Researcher: The target is a DUF1289 domain-containing protein from an Armatimonadota bacterium: MRRFNSEGIDRRDLVMVLQTPALVRKATVANRCLICCSYGVNAAGLCEGCSANLTEQEYRAALPWIEGTRT

The starting binder is a nanobody: EVQLVESGGGLVQPGGSLRLSCAASGFLSPFSRMSWVRQAPGKGLEWVSYIIWLGSTTNYADSVKGRFTISRDNSKNTLYLQMNSLRAEDTASYYCARRAYGRPEPDVWGQGTLVTVSS

Here is the predicted structure of the unmutated complex.
């Protein structure tokens, strides 16, 4: 059985997830990270560790949530 | 916290079918790996199948390919295992398990549901 982090998961799926309000809101309501499920998230539904490791594209997708300027 | 509860096990004849359910309470991240693992009486754990919760990837042990199908229903927060063409060697307790992204092994397990394949 292979480990699933980075395997079988497309990094482009995170950008799509961050652009899907229902998924982001579910994470923020639960206060659990969209990626690793760790407790304690920002407005984009991401913990501090996962936020620190975003690609430029992922960060740009998260930013409207963090700034509170998007719906 | 996440809890997993399996159901749907029972007694079935060889060649029969059964659908197992694993109801999750709590948050399942889209990148979680959800797995079915089984344990035959007196034996160790045997991985059966997994699905990435977002739905993009599935995989199966060779012993069940073509007979078992893993799926999920996001609206019900539920994982399924459809088991067809059952054989005596499929007799086992079946567990669902969650591995969060970035973890080396599953961190949440259900209690199991017993499947007995016998004439």
């Amino acid at each position: 059985m292979r480990r699933f982090n980075s395997e079988g998961i497309d990094r482009r799926d995170l950008v799509m997830v961050l652009q899907t309000p229902a998924l982001v809101r579910k994470a923020t309501v639960a206060n659990r990270c969209l990626i690793c499920c760790s407790y304690g998230v920002n407005a984009a539904g991401l913990c501090e560790g996962c936020s620190a490791n975003l690609t430029e594209q992922e960060y740009r997708a998260a930013l409207p949530w963090i700034e509170g300027t998007r719906t | 916290e996440v809890q997993l509860v399996e159901s749907g096990g029972g007694l079935v004849q060889p060649g029969g079918s059964l659908r197992l359910s694993c109801a999750a309470s709590g948050f399942l991240s889209p990148f979680s790996r959800m797995s079915w693992v089984r344990q035959a009486p007196g034996k160790g754990l045997e991985w059966v199948s997994y699905i990435i919760w977002l739905g993009s990837t599935t995989n199966y042990a060779d012993s069940v390919k073509g007979r078992f199908t893993i799926s999920r229903d996001n609206s019900k927060n539920t994982l399924y295992l459809q088991m067809n063409s059952l054989r005596a060697e499929d007799t086992a307790s079946y567990y669902c398990a969650r591995r969060a992204y970035g973890r080396p092994e599953p961190d949440v397990w259900g209690q199991g549901t017993l499947v007995t394949v016998s004439s």

How does it sit?

Modeller: Every structure and outcome here is computed, not measured. Numbering runs sequentially along each chain, with no antibody scheme.

In the binder's CDR1, Phe27, Pro30 and Phe31 lie against largely hydrophobic target surface, while Ser29 hydrogen-bonds to a target loop. Leu54 of CDR2 rests on a target helix, and Ala100 and Tyr101 of CDR3 meet target loops. Framework Glu1 forms a salt bridge with target Arg32. This design is our initial baseline.

Researcher: The first step is F31G. Binder Phe31 contacts target Ile9, Asp13, Leu14, Val17 and Ile35. Is the variant predicted to be a stronger binder?

Modeller: No, far weaker, with no reliable placement on the target. Losing the ring probably leaves a hydrophobic patch unfilled.

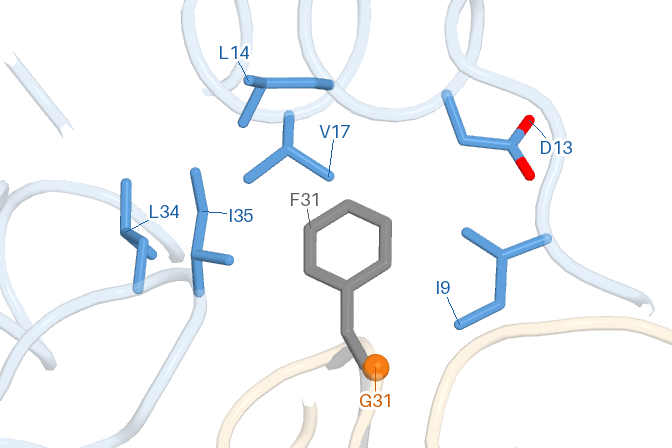
F31G on the baseline pose, with the old side chain gray, the new residue orange, and target Ile9, Leu14, Val17 and Ile35 blue. Throughout, dashed lines are the polar contacts of just the one model drawn; only those that persist from model to model count as bonds in the text.

Researcher: In P30E+L54T, binder Pro30 starts against target Val17 and Leu34, and Leu54 against target Asp13, Met16 and Val17. Does the variant bind more tightly?

Modeller: No, predicted binding is much weaker, and its position is uncertain. Both changes bring polar groups to greasy surface, so either could be responsible.

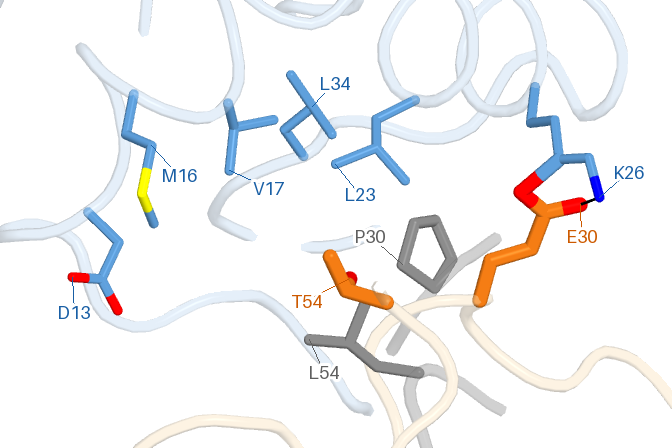
P30E+L54T beside target Asp13, Met16, Val17 and Leu34.

Researcher: Can L54G, at that same helix contact, be regarded as beneficial?

Modeller: No, it is predicted to be highly detrimental, and no dependable pose emerges. Leucine's cover over target Met16 and Val17 seems important, though glycine may also loosen CDR2.

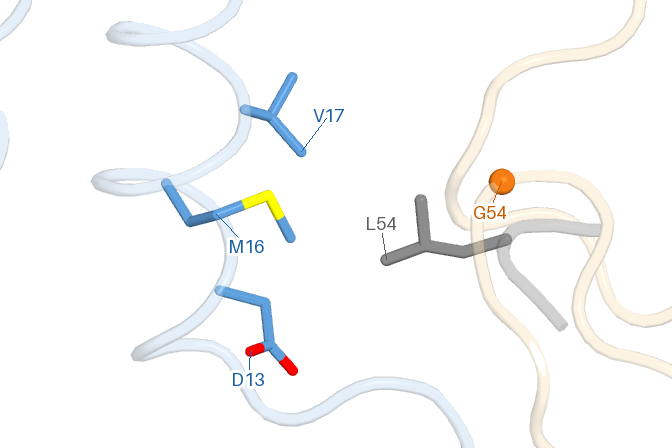
L54G beside target Asp13, Met16 and Val17.

Researcher: Binder Ser56 grazes target Asp13, and Ala100 rests on target Cys37. S56T+A100L: gain, loss or wash?

Modeller: A predicted gain, and both changes enter the baseline. Thr56 still only brushes target Asp13, and Leu100 keeps the contact with target Cys37. Leucine may bury more surface, but neither change can be credited alone.

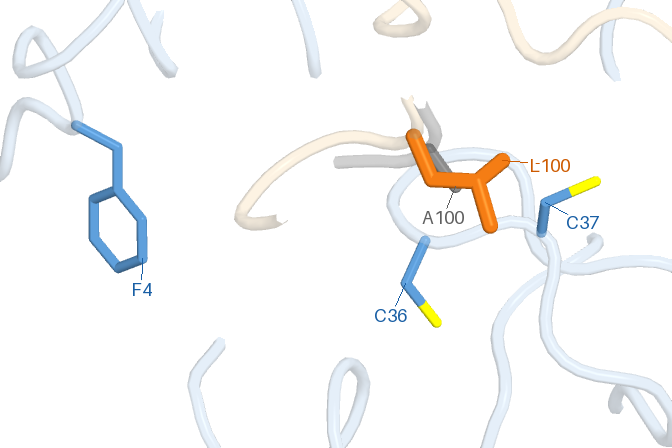
A100L beside target Phe4, Cys36 and Cys37.

Researcher: T56S+L100R alters those same two contacts. Is this a stronger binder than the baseline?

Modeller: No, it is modelled as far weaker, without a credible pose. Since the starting design tolerates Ser56, I suspect the arginine, whose charge may suit the surface around target Cys37 poorly.

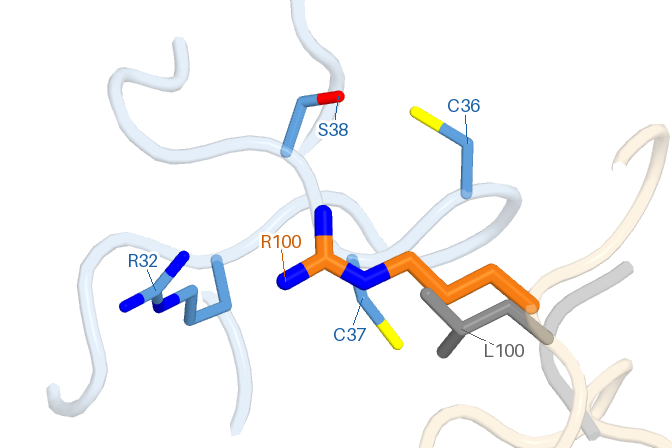
L100R beside target Arg32, Cys36, Cys37 and Ser38.

Researcher: T56I replaces the threonine skimming target Asp13. Does it tighten binding?

Modeller: No, computed binding is much weaker, although Ile56 makes fuller contact with that aspartate. Pressing a hydrocarbon against a carboxylate probably costs hydration, whereas serine and threonine offer a compatible hydroxyl.

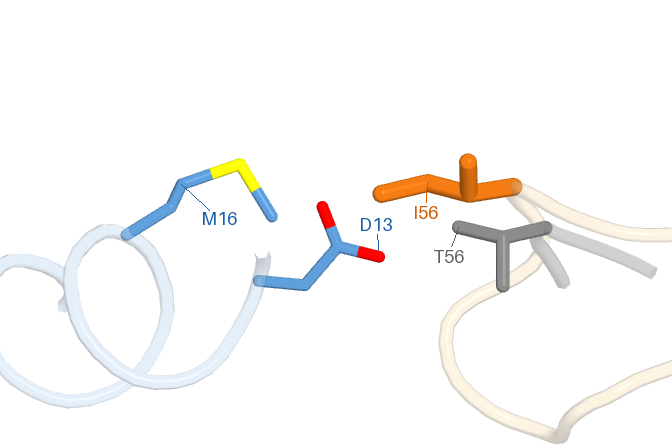
T56I beside target Asp13 and Met16.

Researcher: Binder Tyr101 lies on target Ile9 and Ile35, while Gly102 has no consistent partner. Is Y101S+G102P beneficial?

Modeller: No, it is strongly detrimental in the prediction. Ser101 hydrogen-bonds to the backbone of target Glu7 and touches target Gly8, while Pro102 grazes target Ser6. Lost aromatic packing, a stiffened loop or both may outweigh these new contacts.

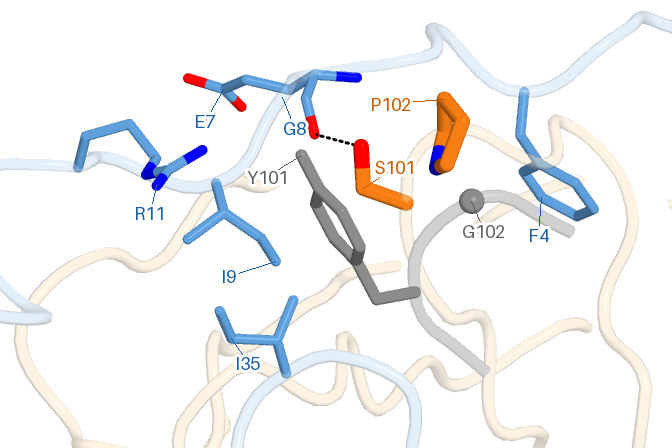
Y101S+G102P beside target Glu7, Gly8, Ile9 and Ile35.

Researcher: Y101F removes just the hydroxyl from that tyrosine on target Ile9 and Ile35. Gain, loss or wash?

Modeller: A large predicted gain, so it joins the baseline. Phe101 keeps both contacts and adds target Arg3, Phe4 and Glu7. Binder Phe31 also reaches target Phe4, and the binder's Gly102 backbone hydrogen-bonds to target Glu7. Without the hydroxyl, the target's N-terminal helix can probably settle closer around the ring.

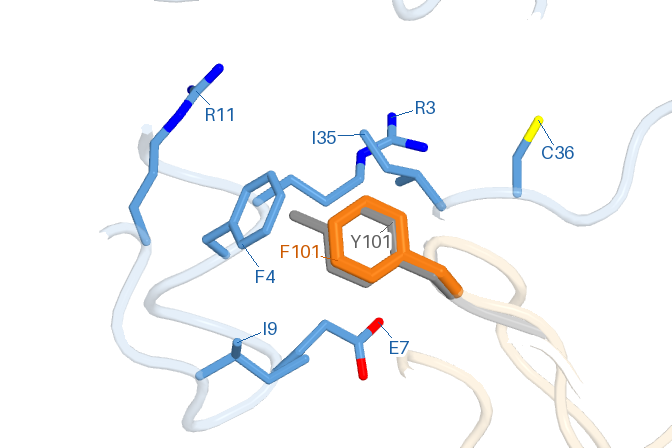
Y101F beside target Arg3, Phe4, Glu7, Ile9 and Ile35.

Researcher: Binder Ser29 hydrogen-bonds to the backbone of target Leu34 and Ile35. Is S29M a stronger binder?

Modeller: No, it is predicted to be far weaker, with no trustworthy placement. Methionine lacks the hydroxyl and is probably too long to fit so near the target backbone.

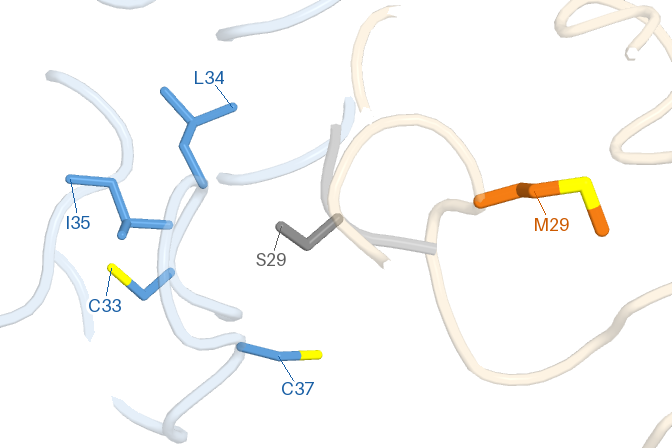
S29M on the baseline pose, beside target Cys33, Leu34, Ile35 and Cys37.

Researcher: Binder Arg99 forms a salt bridge with target Glu7. Does R99K bind more tightly?

Modeller: No, predicted binding is essentially unchanged, so the baseline keeps arginine. Lysine preserves the bridge, suggesting that either positive side chain serves. Binder Arg33 loses its own bridge to that glutamate, at no evident net cost.

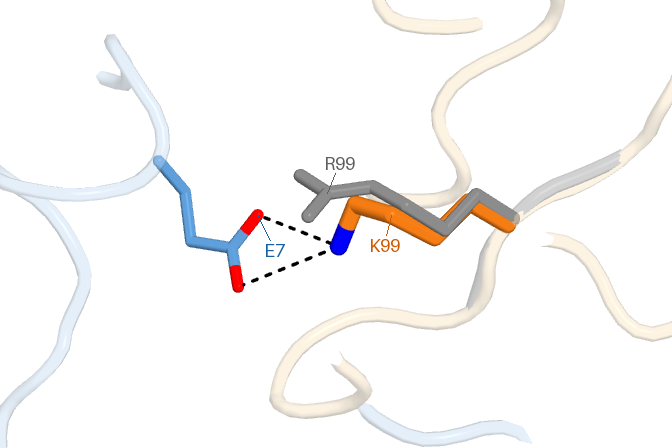
R99K beside target Glu7.

Researcher: Binder Gly102 bonds to target Glu7 through its backbone. Can G102R be regarded as beneficial?

Modeller: No, it is computed to be very detrimental. Arg102 finds no lasting partner and the pose shifts. Binder Phe31 trades target Phe4 for Leu34, binder Arg33 loses target Glu7, and binder Thr57 loses its hydrogen bond to the backbone of target Gly8. The loop may need a shape that glycine adopts most easily.

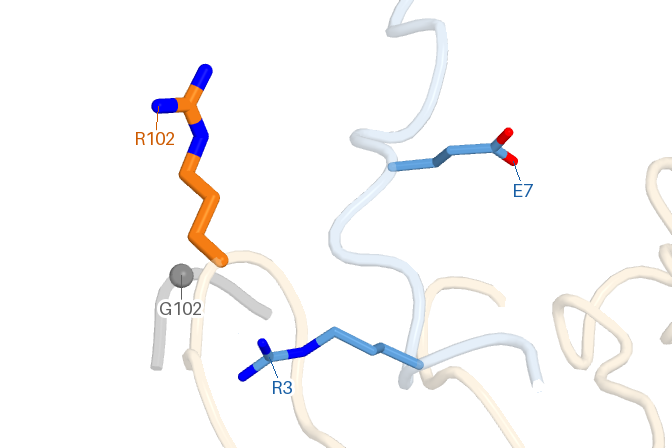
G102R beside target Arg3 and Glu7.

Researcher: L100P replaces the leucine resting on target Cys37. Gain, loss or wash?

Modeller: A predicted loss, though not a drastic one. Pro100 still meets that cysteine, but hydrogen bonds disappear between binder Gly102 and target Glu7, and between framework Asn74 and target Lys26. Proline's constrained backbone probably bends CDR3, with effects farther away.

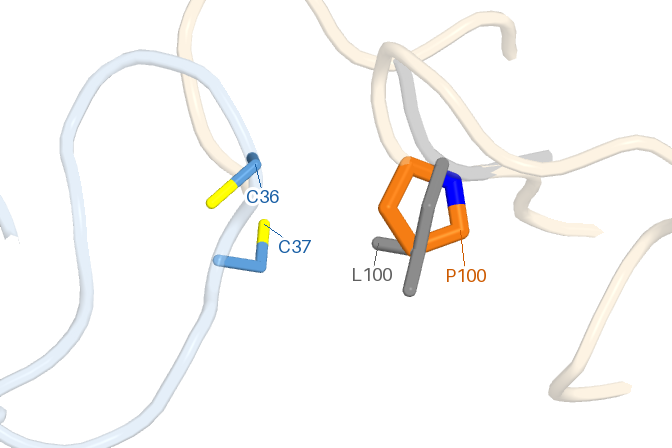
L100P beside target Cys36 and Cys37.

Researcher: Binder Phe27 touches target Lys26, Ala27, Ala30, Arg32 and Cys37, and binder Arg33 pairs with target Glu7. Is F27V+R33P a stronger binder?

Modeller: No, far weaker by prediction, and its pose is unresolved. The pair removes a ring and a charge while constraining the backbone, and this step cannot separate those effects.

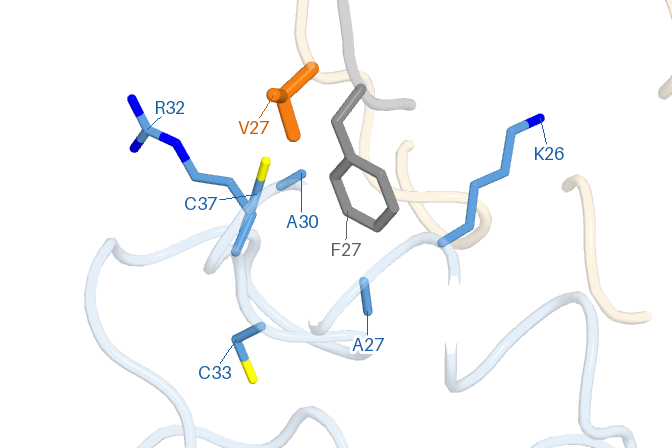
F27V from the paired change, on the baseline pose beside target Lys26, Ala27, Ala30 and Arg32.

Researcher: F27V alone replaces the ring on that same patch. Is binding tighter than the baseline's?

Modeller: No, modelled binding is much weaker, again with no reliable pose. This change is therefore damaging enough by itself, and the effect of R33P stays unknown. Valine is probably too short to span the patch.

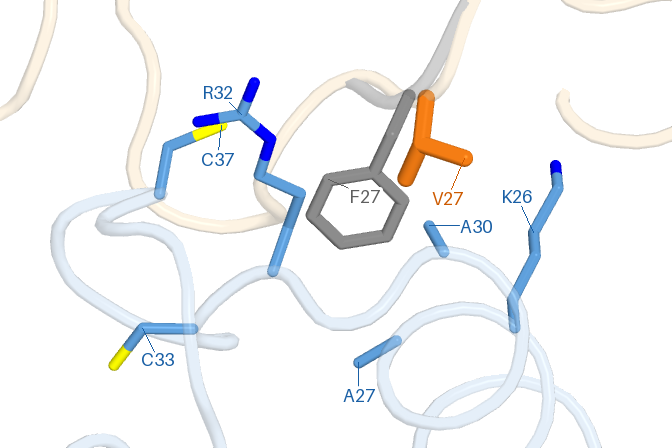
F27V on the baseline pose, beside target Lys26, Ala27, Ala30, Arg32 and Cys37.

Researcher: Binder Phe101 sits among target Arg3, Phe4, Glu7, Ile9 and Ile35. Is F101W beneficial?

Modeller: No, it is predicted to be severely detrimental. Trp101 keeps both isoleucines and reaches target Arg11, but leaves the N-terminal helix. Binder Ile52 gains target Gly8, while binder Phe31 and Gly102 lose target Phe4 and Glu7 respectively. The larger ring apparently prevents the close fit that phenylalanine allows.

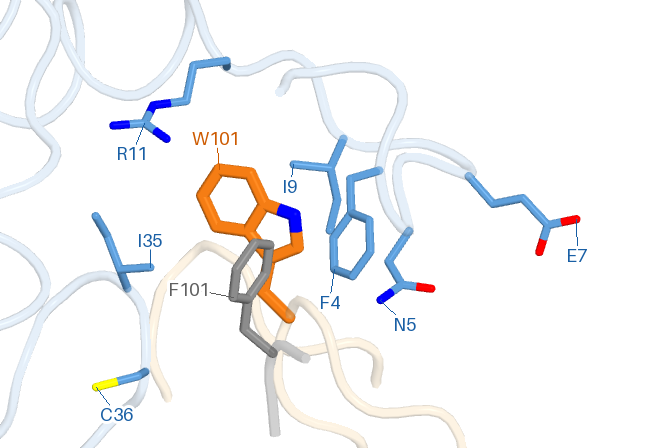
F101W beside target Phe4, Glu7, Ile9, Arg11 and Ile35.

Researcher: G102Q puts a neutral side chain where the binder's backbone bonds to target Glu7. Gain, loss or wash?

Modeller: A large predicted loss. Gln102 holds no stable contact, and binder Phe31, Arg33 and Thr56 respectively lose packing with target Phe4, the bridge to Glu7 and a hydrogen bond to Asp13. Both charged and neutral replacements fare badly, which points to crowding or backbone shape.

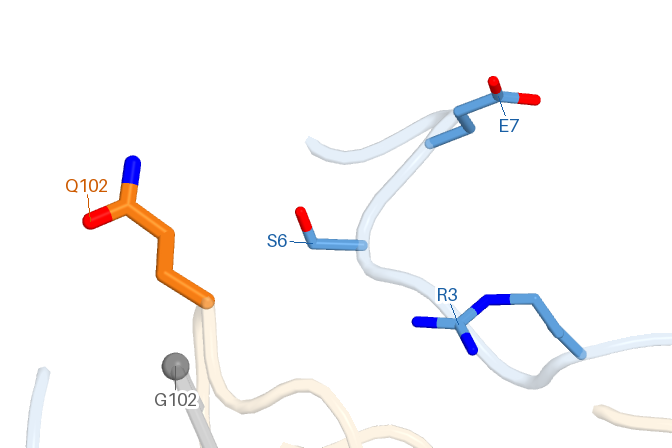
G102Q beside target Arg3, Ser6 and Glu7.

Researcher: Which design comes out best overall?

Modeller: The one carrying S56T+A100L+Y101F, which has a confidently modelled interface and is predicted to bind far better than the start: EVQLVESGGGLVQPGGSLRLSCAASGFLSPFSRMSWVRQAPGKGLEWVSYIIWLGTTTNYADSVKGRFTISRDNSKNTLYLQMNSLRAEDTASYYCARRLFGRPEPDVWGQGTLVTVSS

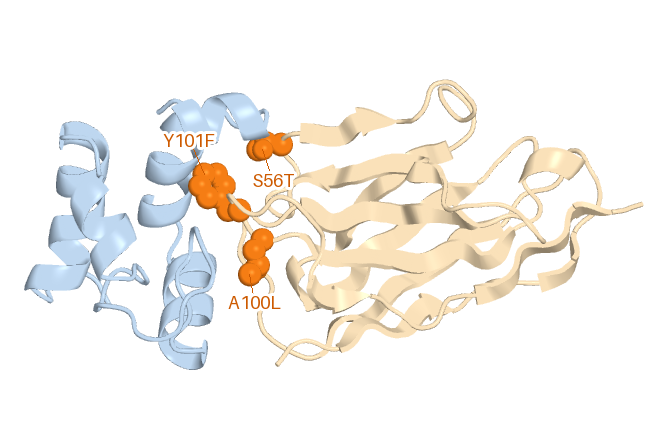
The final complex, with the target pale blue, the binder pale orange and the side chains from S56T+A100L+Y101F as orange spheres.

Researcher: What does this target want from a binder?

Modeller: The predictions favor phenylalanine at three binder positions: 27 across the patch around target Ala30, 31 against target Ile9, Leu14, Val17 and Ile35, and 101 between the target's N-terminal helix and Ile35. Fit matters at 101, where both tyrosine and tryptophan do much worse. Leucine suits position 54 on the helix bearing target Met16 and Val17, with binder Pro30 alongside. Binder Leu100 and Thr56 are favored as a pair.

Around that packing, they favor small hydrogen-bonding residues: Ser29 against the target backbone, Thr56 beside target Asp13, and Gly102 offering its backbone to target Glu7. Either arginine or lysine at 99 can pair with that glutamate.

They argue against shrinking binder positions 27, 31 or 54, adding long side chains at 29 or 102, putting isoleucine at 56, and placing proline or, probably, arginine at 100.